# Designing a three-helix minibinder against MreB

The target is MreB, the actin-like protein that helps rod-shaped bacteria keep their shape. This one comes from the Gammaproteobacteria, and the chain used here may be a single domain of it.

Target sequence: MFNQHVLYVTINKDHITIDNFDANKQEVITGAFSNARLAIAHFQTCEAQLKEAISRVQSKSLLQSLTLVMHQQVLNDGGLCEIEERILLELGLGAGASKVFIWQGEPLTSELIKQKIYEKGQS

The site combines helices and loops. Ile83, Ile87, Leu93, Phe43 and Leu38 offer greasy surface, while Arg37, Arg86, Glu47, Glu82, Glu84 and Glu90 supply charge of both signs. His42, Asn35 and the loop around Gly79 and Cys81 complete it.

The binder is a 66-residue minibinder with three helices, and it meets the target mostly through helices 2 and 3.

Starting binder sequence: SRRARREEFRRRLRELREQILRVPLSDAERKKLEELLDDAERDGDPDFVDALLIVFRRMREREERR

Predicted starting complex, target first:
């Protein structure tokens, strides 16, 4: 059964994009989410805005499970440590995803999302 | 007041350190987290402490529901 709805979430300083490549839609949220130590320092504020943005960008008929591919593009020198990955996991689950993948590396395209490259991790 | 905010920060930091003891973490994760907590305590970063309190609480709640 291939009933999953995938959104690509990129996280930058105080700026998050959520792409629905299948519907060719994008939402952008901005706010004071980041600080010097964490890309997501204001967790509850970020989670609420992310959940709202997802509701505006995801496909309307949801017989599908929501999957988020979370790509932090700042504060990632040398990759994310385990604590930073846990923050992203909990953020995605709290925003309504049933499954969360953490991606590091080059920005993903629509084709790479269709190929599910995010399931193999970065290499 | 600023004094009240400092006392609340210290209380939340103490709570976080106690929560970490109850979470199953690898030795490497625990060491990295303790270093981050020491840095946050030195710099007075309440947002970092609050974020981790939320994250570890949810992780524990999810594990308990399994």
């Amino acid at each position: 059964m291939f009933n999953q709805h995938v959104l690509y979430v990129t996280i930058n300083k105080d700026h998050i994009t959520i792409d629905n490549f299948d519907a060719n839609k994008q939402e952008v949220i901005t706010g004071a989410f980041s600080n010097a130590r964490l890309a997501i320092a204001h967790f509850q504020t970020c989670e609420a805005q992310l959940k709202e943005a997802i509701s505006r960008v995801q496909s309307k008929s949801l017989l599908q499970s929501l999957t988020l591919v979370m790509h932090q593009q700042v504060l990632n020198d040398g990759g994310l440590c385990e604590i930073e990955e846990r923050i992203l996991l909990e953020l995605g689950l709290g925003a309504g995803a049933s499954k969360v993948f953490i991606w590091q590396g080059e920005p993903l395209t629509s084709e790479l999302i269709k190929q599910k490259i995010y399931e193999k991790g970065q290499s | 007041s600023r004094r009240a905010r400092r006392e609340e920060f210290r209380r939340r930091l103490r709570e976080l350190r106690e929560q970490i003891l109850r979470v199953p973490l690898s030795d490497a994760e625990r060491k990295k987290l303790e270093e981050l907590l020491d840095d946050a305590e030195r710099d007075g970063d309440p947002d970092f402490v609050d974020a981790l309190l939320i994250v570890f609480r949810r992780m524990r709640e999810r594990e308990e529901r399994r």

Nobody has measured binding for any of these proteins; the structures and the affinity verdicts alike are computed predictions. Each design below modifies the incumbent, the best design so far, and replaces it only if predicted to bind better.

## 1. Ile54→Phe with Val55→Leu

Problem: Both residues sit on helix 3 of the binder. Ile54 packs against the target's Phe43 and Gln44, and Val55 against Phe43, Arg86, Ile87 and Glu90. What happens to predicted affinity when both substitutions are introduced?

Solution: Predicted affinity falls sharply, and the starting design remains the incumbent. The model no longer settles on a trustworthy placement, so no new contacts can be read. Both new side chains are larger than the old ones, so crowding is a plausible cause, though the pair can't say at which position.

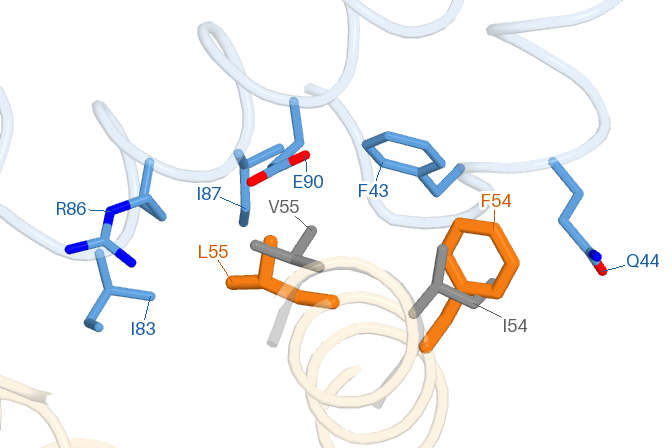
Binder substitutions Ile54→Phe and Val55→Leu near target Phe43, Ile83, Ile87 and Glu90, with old side chains gray, new ones orange and target residues blue. The close-ups each come from a single predicted structure, whose polar contacts are dashed; the text goes by what most predictions agree on, which may be fewer bonds.

## 2. Leu33→Ile with Arg66→Gln

Problem: Leu33, on helix 2, packs against the target's Ile83. Arg66, at the very end of the chain, has no steady contact with the target. Do these substitutions improve predicted binding?

Solution: Yes, plainly, and the incumbent now carries Ile33 and Gln66. Ile33 still packs on Ile83, Gln66 still touches nothing steadily, and the binder's Ala51 newly packs on Ala41. Isoleucine is as greasy as leucine but shaped differently, which may suit this spot; the contacts themselves don't settle it.

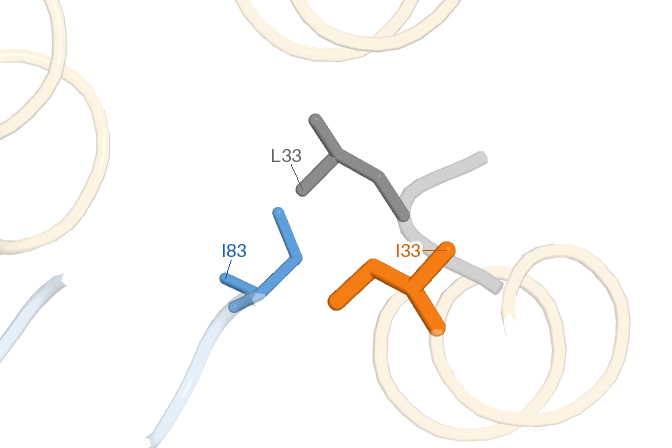
Binder substitution Leu33→Ile beside target Ile83.

## 3. Lys32→Asn with Asp39→Glu

Problem: Both positions are on helix 2. In the incumbent, Lys32 packs on the target's Cys81, while Asp39 only grazes Arg37. What is the expected outcome relative to the incumbent?

Solution: Likely impaired, by a plain margin, so Lys32 and Asp39 stay. Glu39 does gain a salt bridge with Arg37, but Asn32 has only a glancing contact with Ile83, and the binder's Leu25 loses its packing on Glu82. Asparagine is shorter than lysine and uncharged, which may explain the lost contact at position 32. The new salt bridge evidently doesn't make up the difference.

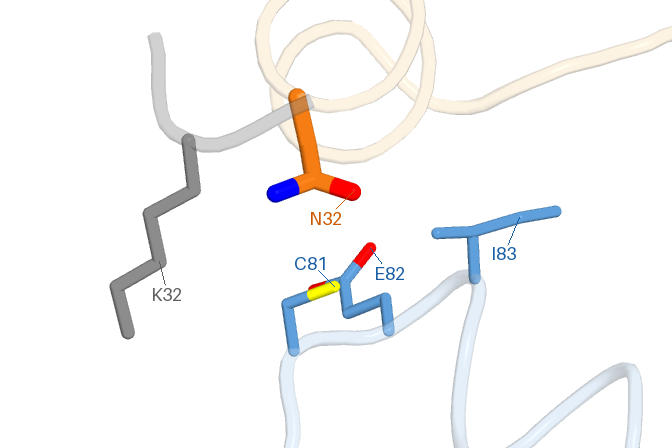
Binder substitution Lys32→Asn near target Cys81, Glu82 and Ile83.

## 4. Asp47→Tyr with Leu52→Lys

Problem: On helix 3, Asp47 hydrogen-bonds to the target's His42 and packs on it, while Leu52 packs on Ile83 and Ile87. Could this pair give the target a stronger predicted partner than the incumbent?

Solution: No, a much weaker one is predicted, and the incumbent is unchanged. The modelled pose is too uncertain to show what either new residue touches. Leu52→Lys puts a charge where a greasy side chain met two isoleucines, a likely source of trouble, but Asp47→Tyr changed at the same time.

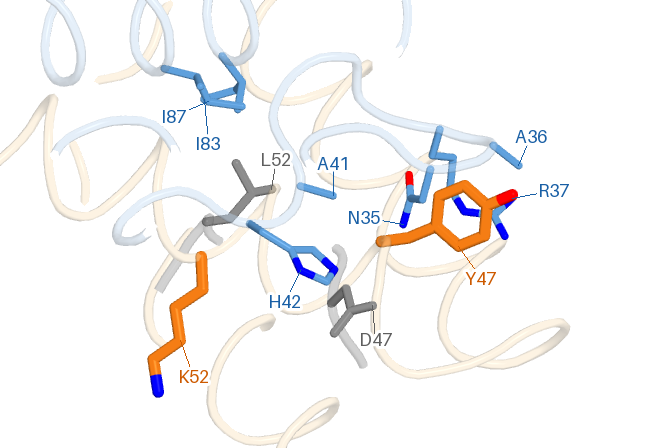
Binder substitutions Asp47→Tyr and Leu52→Lys, laid onto the earlier design's pose, near target Arg37, His42, Ile83 and Ile87.

## 5. Glu29→Gln with Asp47→Arg

Problem: Glu29, on helix 2, packs on the target's Cys81 and Glu82 and hydrogen-bonds to the backbone of Glu82. Asp47 again holds His42. What happens to predicted affinity when both are replaced?

Solution: It falls by a large margin, and both acids stay. Once more the prediction offers no reliable pose. Glutamine removes a negative charge and arginine reverses one, so the altered charge may be to blame, but this design can't separate the two.

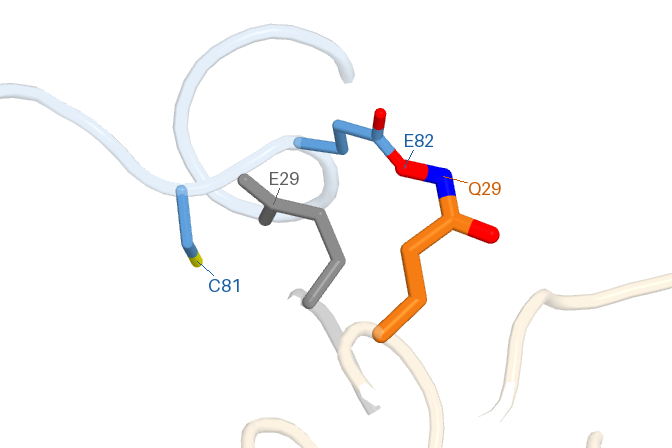
Binder substitution Glu29→Gln near target Cys81 and Glu82.

## 6. Phe48→Ala with Arg62→Lys

Problem: Phe48, on helix 3, packs on the target's Arg37 and Leu38. Arg62, further along the same helix, forms a salt bridge with Glu90 and packs on Leu93. Do smaller residues here improve predicted binding?

Solution: No, they make it far worse, and the incumbent holds. Lys62 keeps the salt bridge but not the packing on Leu93. Ala48 only brushes Asn35 and Ala41. Elsewhere, Leu36 gains packing on Arg37, while Leu25 loses Glu82 and Leu52 loses Ile83. Alanine lacks phenylalanine's broad aromatic surface, which probably contributes.

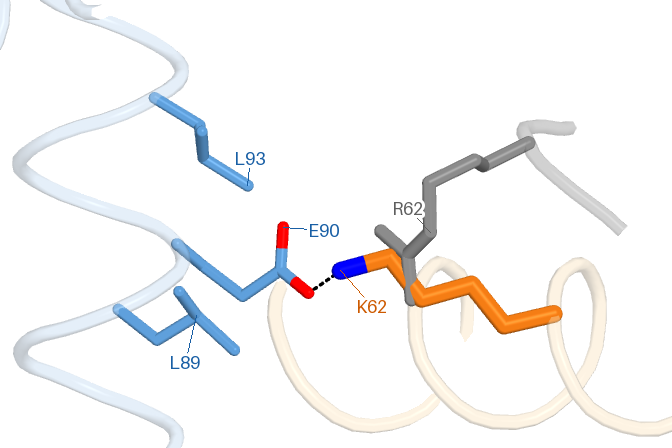
Binder substitution Arg62→Lys, with the old binder laid onto the new pose, near target Leu89, Glu90 and Leu93.

## 7. Glu35→Gly with Asp39→Glu

Problem: Glu35, on helix 2, has no steady contact with the target. Asp39 still only grazes Arg37, and its change to glutamate returns here with a different partner. What is the expected outcome relative to the incumbent?

Solution: Likely improved, and by a wide margin; Gly35 and Glu39 join Ile33 and Gln66 in the incumbent. Glu39 forms a salt bridge with Arg37, and Leu36 now packs on that same arginine. Lys32 gains a hydrogen bond to the backbone of Gly79 and a salt bridge with Glu84, while Glu29 gives up its packing on Glu82. Glutamate's extra length may help it reach Arg37, but the gain belongs to the pair, since neither change was tested alone.

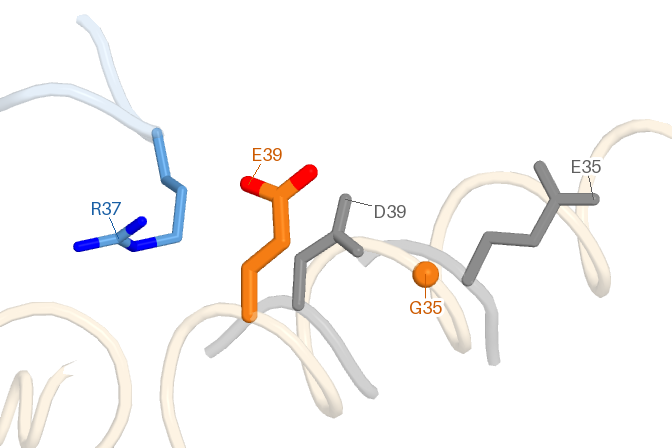
Binder substitutions Glu35→Gly and Asp39→Glu near target Arg37.

## 8. Glu18→Ala with Ile33→Leu

Problem: Glu18, on helix 1, has no steady contact with the target. Ile33 packs on Ile83, and this substitution returns it to the original leucine. Could the pair make a stronger predicted partner?

Solution: No, a far weaker one, so Glu18 and Ile33 remain. Leu33 still packs on Ile83, and Ala18 touches nothing steadily. The one recorded loss is Val55's packing on Glu90. That seems too little to explain so large a drop.

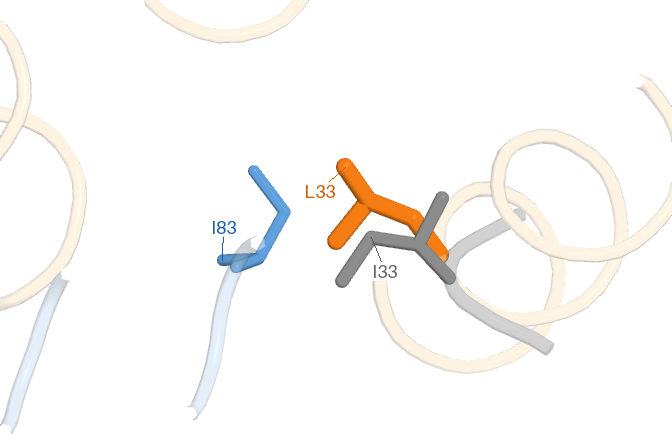
Binder substitution Ile33→Leu beside target Ile83.

## 9. Ala40→Asp with Asp45→Trp

Problem: Ala40, on helix 2, lightly touches the target's Arg37. Asp45, in the loop before helix 3, hydrogen-bonds to Asn35 and both packs on and forms a salt bridge with Arg37. What happens to predicted affinity with these substitutions?

Solution: It drops steeply, and the incumbent is kept. The model finds no placement it can stand behind. Tryptophan has no charge with which to replace Asp45's salt bridge, a likely part of the problem, though Asp40 may matter too.

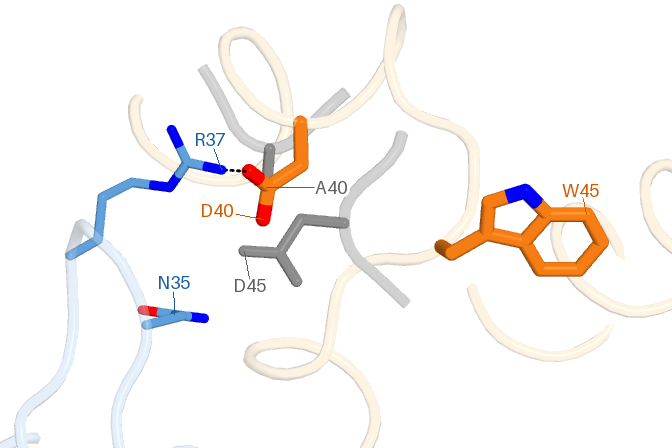
Binder substitutions Ala40→Asp and Asp45→Trp near target Asn35 and Arg37.

## 10. Asp45→Gly with Arg62→Ile

Problem: Asp45 holds Asn35 and Arg37 on the target, and Arg62 pairs with Glu90 while packing on Leu93. Does replacing both improve predicted binding?

Solution: No, it makes it much worse, and both charged residues stay. The predicted pose falls apart, leaving no contacts to compare. Neither glycine nor isoleucine can form a salt bridge, so two charge pairings are probably lost together; their separate costs remain unknown.

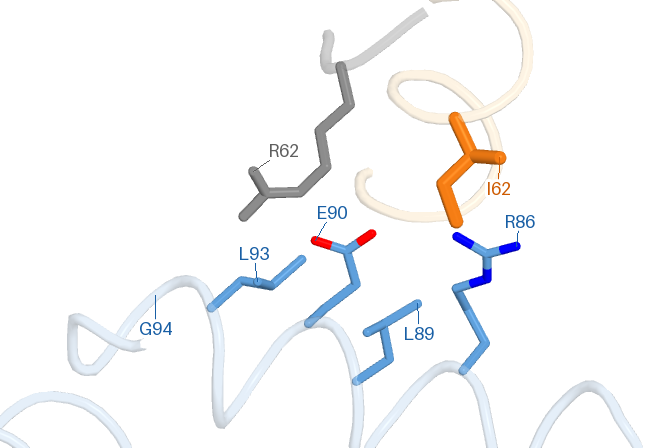
Binder substitution Arg62→Ile, laid onto the earlier design's pose, near target Arg86, Glu90 and Leu93.

## 11. Leu25→Ile with Val55→Ile

Problem: Leu25, in the loop before helix 2, packs on the target's Ile83. Val55 packs on Phe43, Arg86, Ile87 and Glu90. What is the expected outcome when both become isoleucine?

Solution: Likely impaired, severely, so the incumbent stands. Ile55 keeps all of Val55's contacts, but Ile25 has no steady contact at all. Glu29 shifts from Cys81 and the Glu82 backbone to packing on Glu82, and Lys32 loses its hydrogen bond to Gly79. The losses point toward position 25. Leucine and isoleucine are equally greasy, so the difference may lie in shape.

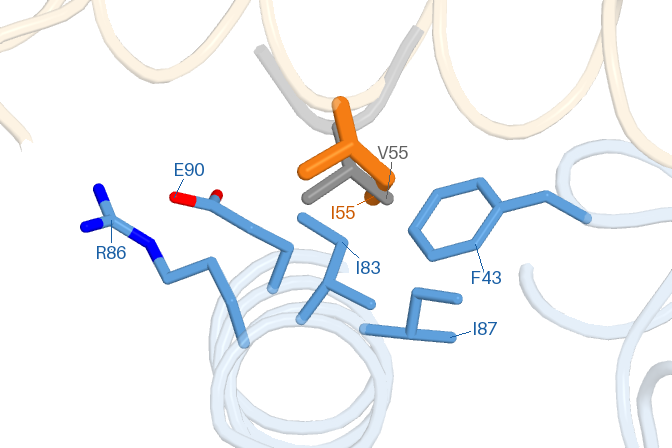
Binder substitution Val55→Ile near target Phe43, Arg86, Ile87 and Glu90.

## 12. Glu29→Ala with Ile54→Val

Problem: Glu29 packs on Cys81 and hydrogen-bonds to the backbone of Glu82, despite lying near that residue's like charge. Ile54 packs on Phe43 and Gln44. Could trimming both produce a stronger predicted partner?

Solution: No, a weaker one, by a plain rather than a large margin, and neither change is kept. Val54 retains both contacts. Ala29 merely grazes Cys81 and Glu82, although the backbone of the binder's Ser26 gains a hydrogen bond to Glu82. Alanine's small, nonpolar side chain can't replace glutamate's hydrogen bond, which probably accounts for some of the loss.

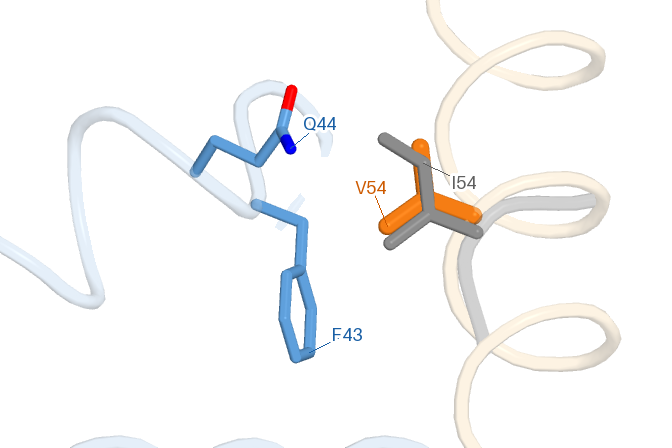
Binder substitution Ile54→Val near target Phe43 and Gln44.

## 13. Leu25→Ile with Lys32→Asn

Problem: Leu25 packs on Ile83. Lys32 now hydrogen-bonds to the backbone of Gly79 and forms a salt bridge with Glu84. What happens to predicted affinity when both are substituted?

Solution: It falls heavily, and the incumbent is unchanged. Neither new residue keeps a steady contact, and Leu36 also loses its packing on Arg37, while Glu29 gains packing on Glu82. Uncharged asparagine can't form lysine's salt bridge with Glu84, a likely cost on top of whatever Ile25 contributes.

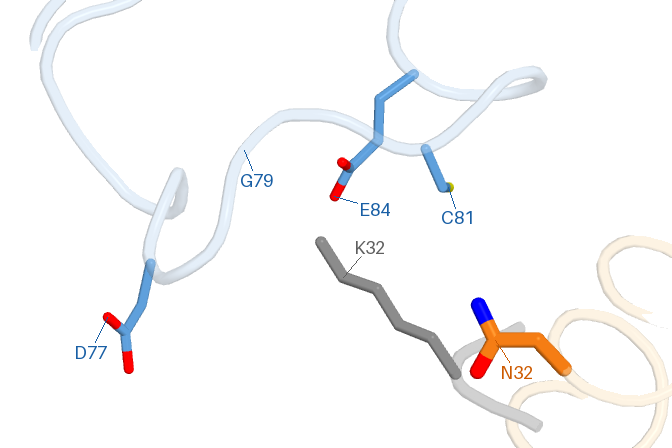
Binder substitution Lys32→Asn near target Asp77, Gly79, Cys81 and Glu84.

## 14. Glu29→Arg with Glu39→Met

Problem: Glu29 touches Cys81 and the backbone of Glu82, and Glu39 forms a salt bridge with Arg37. Does this pair of helix 2 substitutions improve predicted binding?

Solution: No, it is far worse, and both glutamates stay. Arg29 and Met39 make no steady contact. Lys32 loses both Gly79 and Glu84, Leu36 loses Arg37, and Arg62 ends up near the like charge of Arg86. Methionine is uncharged and can't hold Arg37 as glutamate does, which is probably one factor.

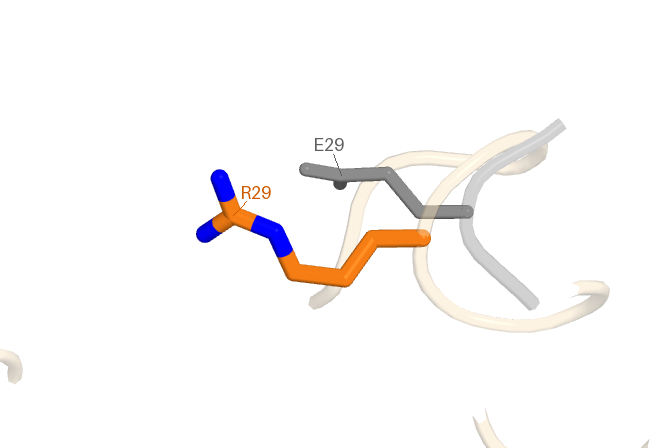
Binder substitution Glu29→Arg, with the old binder laid onto the new pose and no target residue close enough to be drawn.

## 15. Asp43→Asn with Asp47→Glu

Problem: Asp43, at the end of helix 2, forms a salt bridge with the target's Arg37. Asp47 hydrogen-bonds to His42 and packs on it. What is the expected outcome of these two modest substitutions?

Solution: Likely impaired, by a large margin, so both aspartates remain. Glu47 keeps its predecessor's contacts with His42. Asn43 has none, and neighboring Asp45 loses its contacts with Asn35 and Arg37. Asparagine is close to aspartate in size but neutral, so the missing charge is a reasonable suspect.

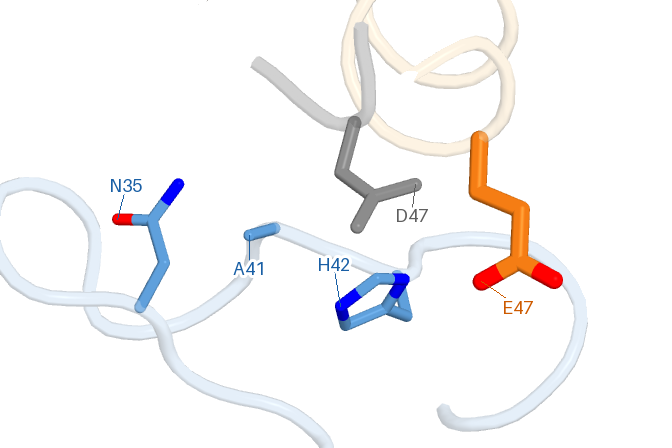
Binder substitution Asp47→Glu near target Asn35, Ala41 and His42.

## 16. Lys32→Pro with Ile33→Val

Problem: Lys32 holds Gly79 and Glu84, and its neighbor Ile33 packs on Ile83. Could this pair give the target a stronger predicted partner?

Solution: No, a much weaker one, and the incumbent keeps both residues. Val33 packs on Cys81 as well as Ile83, but Pro32 barely meets Cys81, and Glu29 loses its contacts with Cys81 and the Glu82 backbone. Proline's side chain has no charge to offer Glu84, which likely hurts.

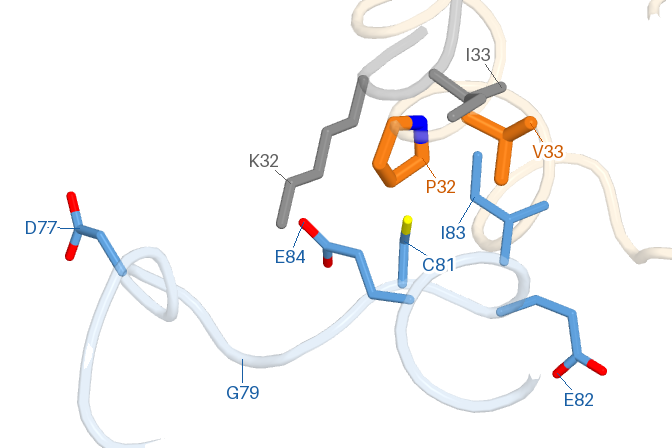
Binder substitutions Lys32→Pro and Ile33→Val near target Gly79, Cys81, Ile83 and Glu84.

## 17. Ala40→Ser with Phe48→Tyr

Problem: Ala40 lightly touches Arg37, and Phe48 packs on Arg37 and Leu38. What happens to predicted affinity when each gains a hydroxyl group?

Solution: It falls by a wide margin, and neither change is adopted. Tyr48 keeps Leu38 but loses Arg37, and Ser40 has no steady contact. Asp45 loses its hydrogen bond to Asn35 and its packing on Arg37, and Arg62 loses Leu93, while Arg58 gains packing on Phe43. The added polarity may suit this spot poorly, though the pair leaves the source open.

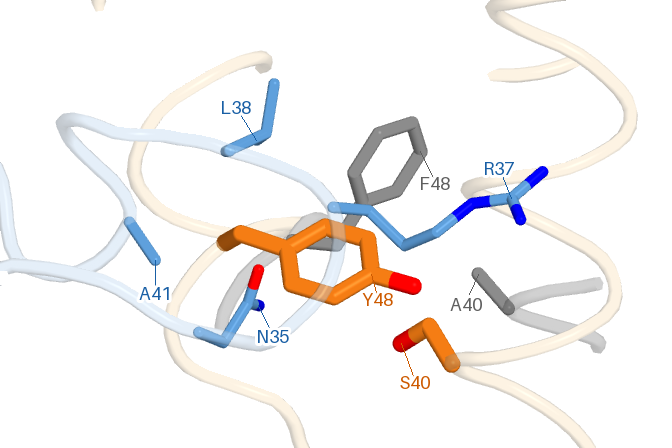
Binder substitutions Ala40→Ser and Phe48→Tyr near target Asn35, Arg37, Leu38 and Ala41.

## 18. Lys32→Glu with Arg62→Asn

Problem: Lys32 pairs with the target's Glu84, and Arg62 with Glu90 while packing on Leu93. Does replacing both positive residues improve predicted binding?

Solution: No, it makes it far worse, and the incumbent survives. The model can't place the binder with confidence. Glu32 would bring a negative charge toward Glu84, and Asn62 has none to offer Glu90, so lost charge pairing is the likeliest explanation.

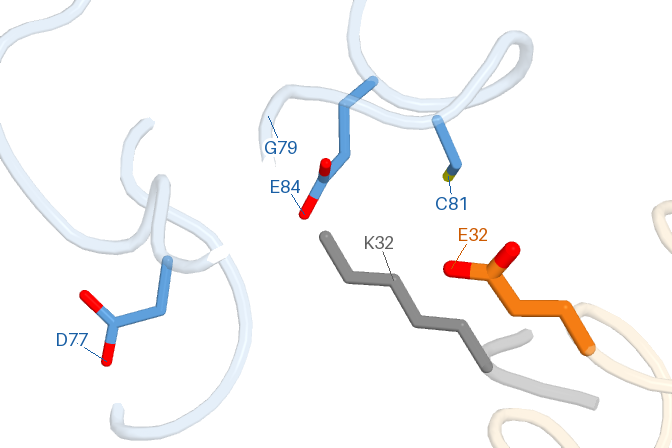
Binder substitution Lys32→Glu near target Asp77, Gly79, Cys81 and Glu84.

The best design overall is the one from design 7, carrying Ile33, Gly35, Glu39 and Gln66. It is predicted to bind far better than the starting binder, with a confident modelled interface.

Final binder sequence: SRRARREEFRRRLRELREQILRVPLSDAERKKIEGLLDEAERDGDPDFVDALLIVFRRMREREERQ

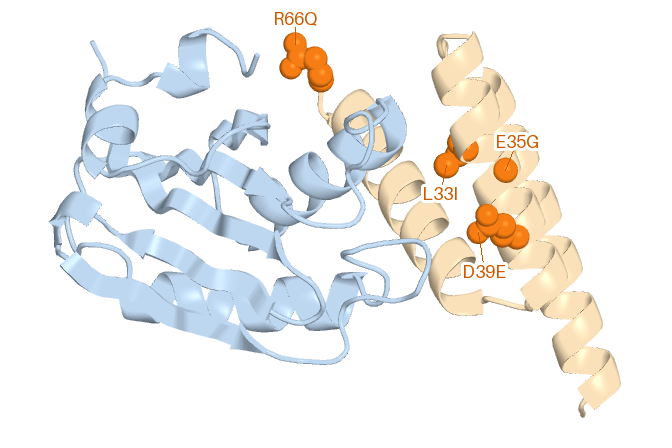
The whole final complex, with the target pale blue, the binder pale orange and the side chains that differ from the start shown as orange spheres.

## What this target wants from a binder

The predictions favor a greasy center ringed by matched charges. Around Ile83 and Ile87, they favor leucine at 25 and 52 and isoleucine at 33. Leucine and valine at 33 both sat in far weaker designs, even though they still touched Ile83. Valine at 55 and isoleucine at 54 serve the surface around Phe43, and similar greasy replacements brought no gain. Position 48 favors phenylalanine over alanine or tyrosine.

Arg37 calls for negative charge, supplied by Glu39, Asp43 and Asp45. Lysine at 32 answers Glu84, and every replacement tried there came with a loss. Arginine at 62 both pairs with Glu90 and packs on Leu93; lysine kept only the pairing. Glutamate at 29 and aspartate at 47 are also worth keeping, although Glu47 preserved the His42 contacts.

What to avoid, then, is neutralizing or reversing these charges, or putting a charge into the greasy center. Nearly all of this evidence comes from paired substitutions, so the cost of any single change remains uncertain. The gain from Gly35 and Glu39 is likewise shared, and Glu39 also appeared in a weaker design alongside Asn32. Contacts are a useful guide here, but an incomplete one.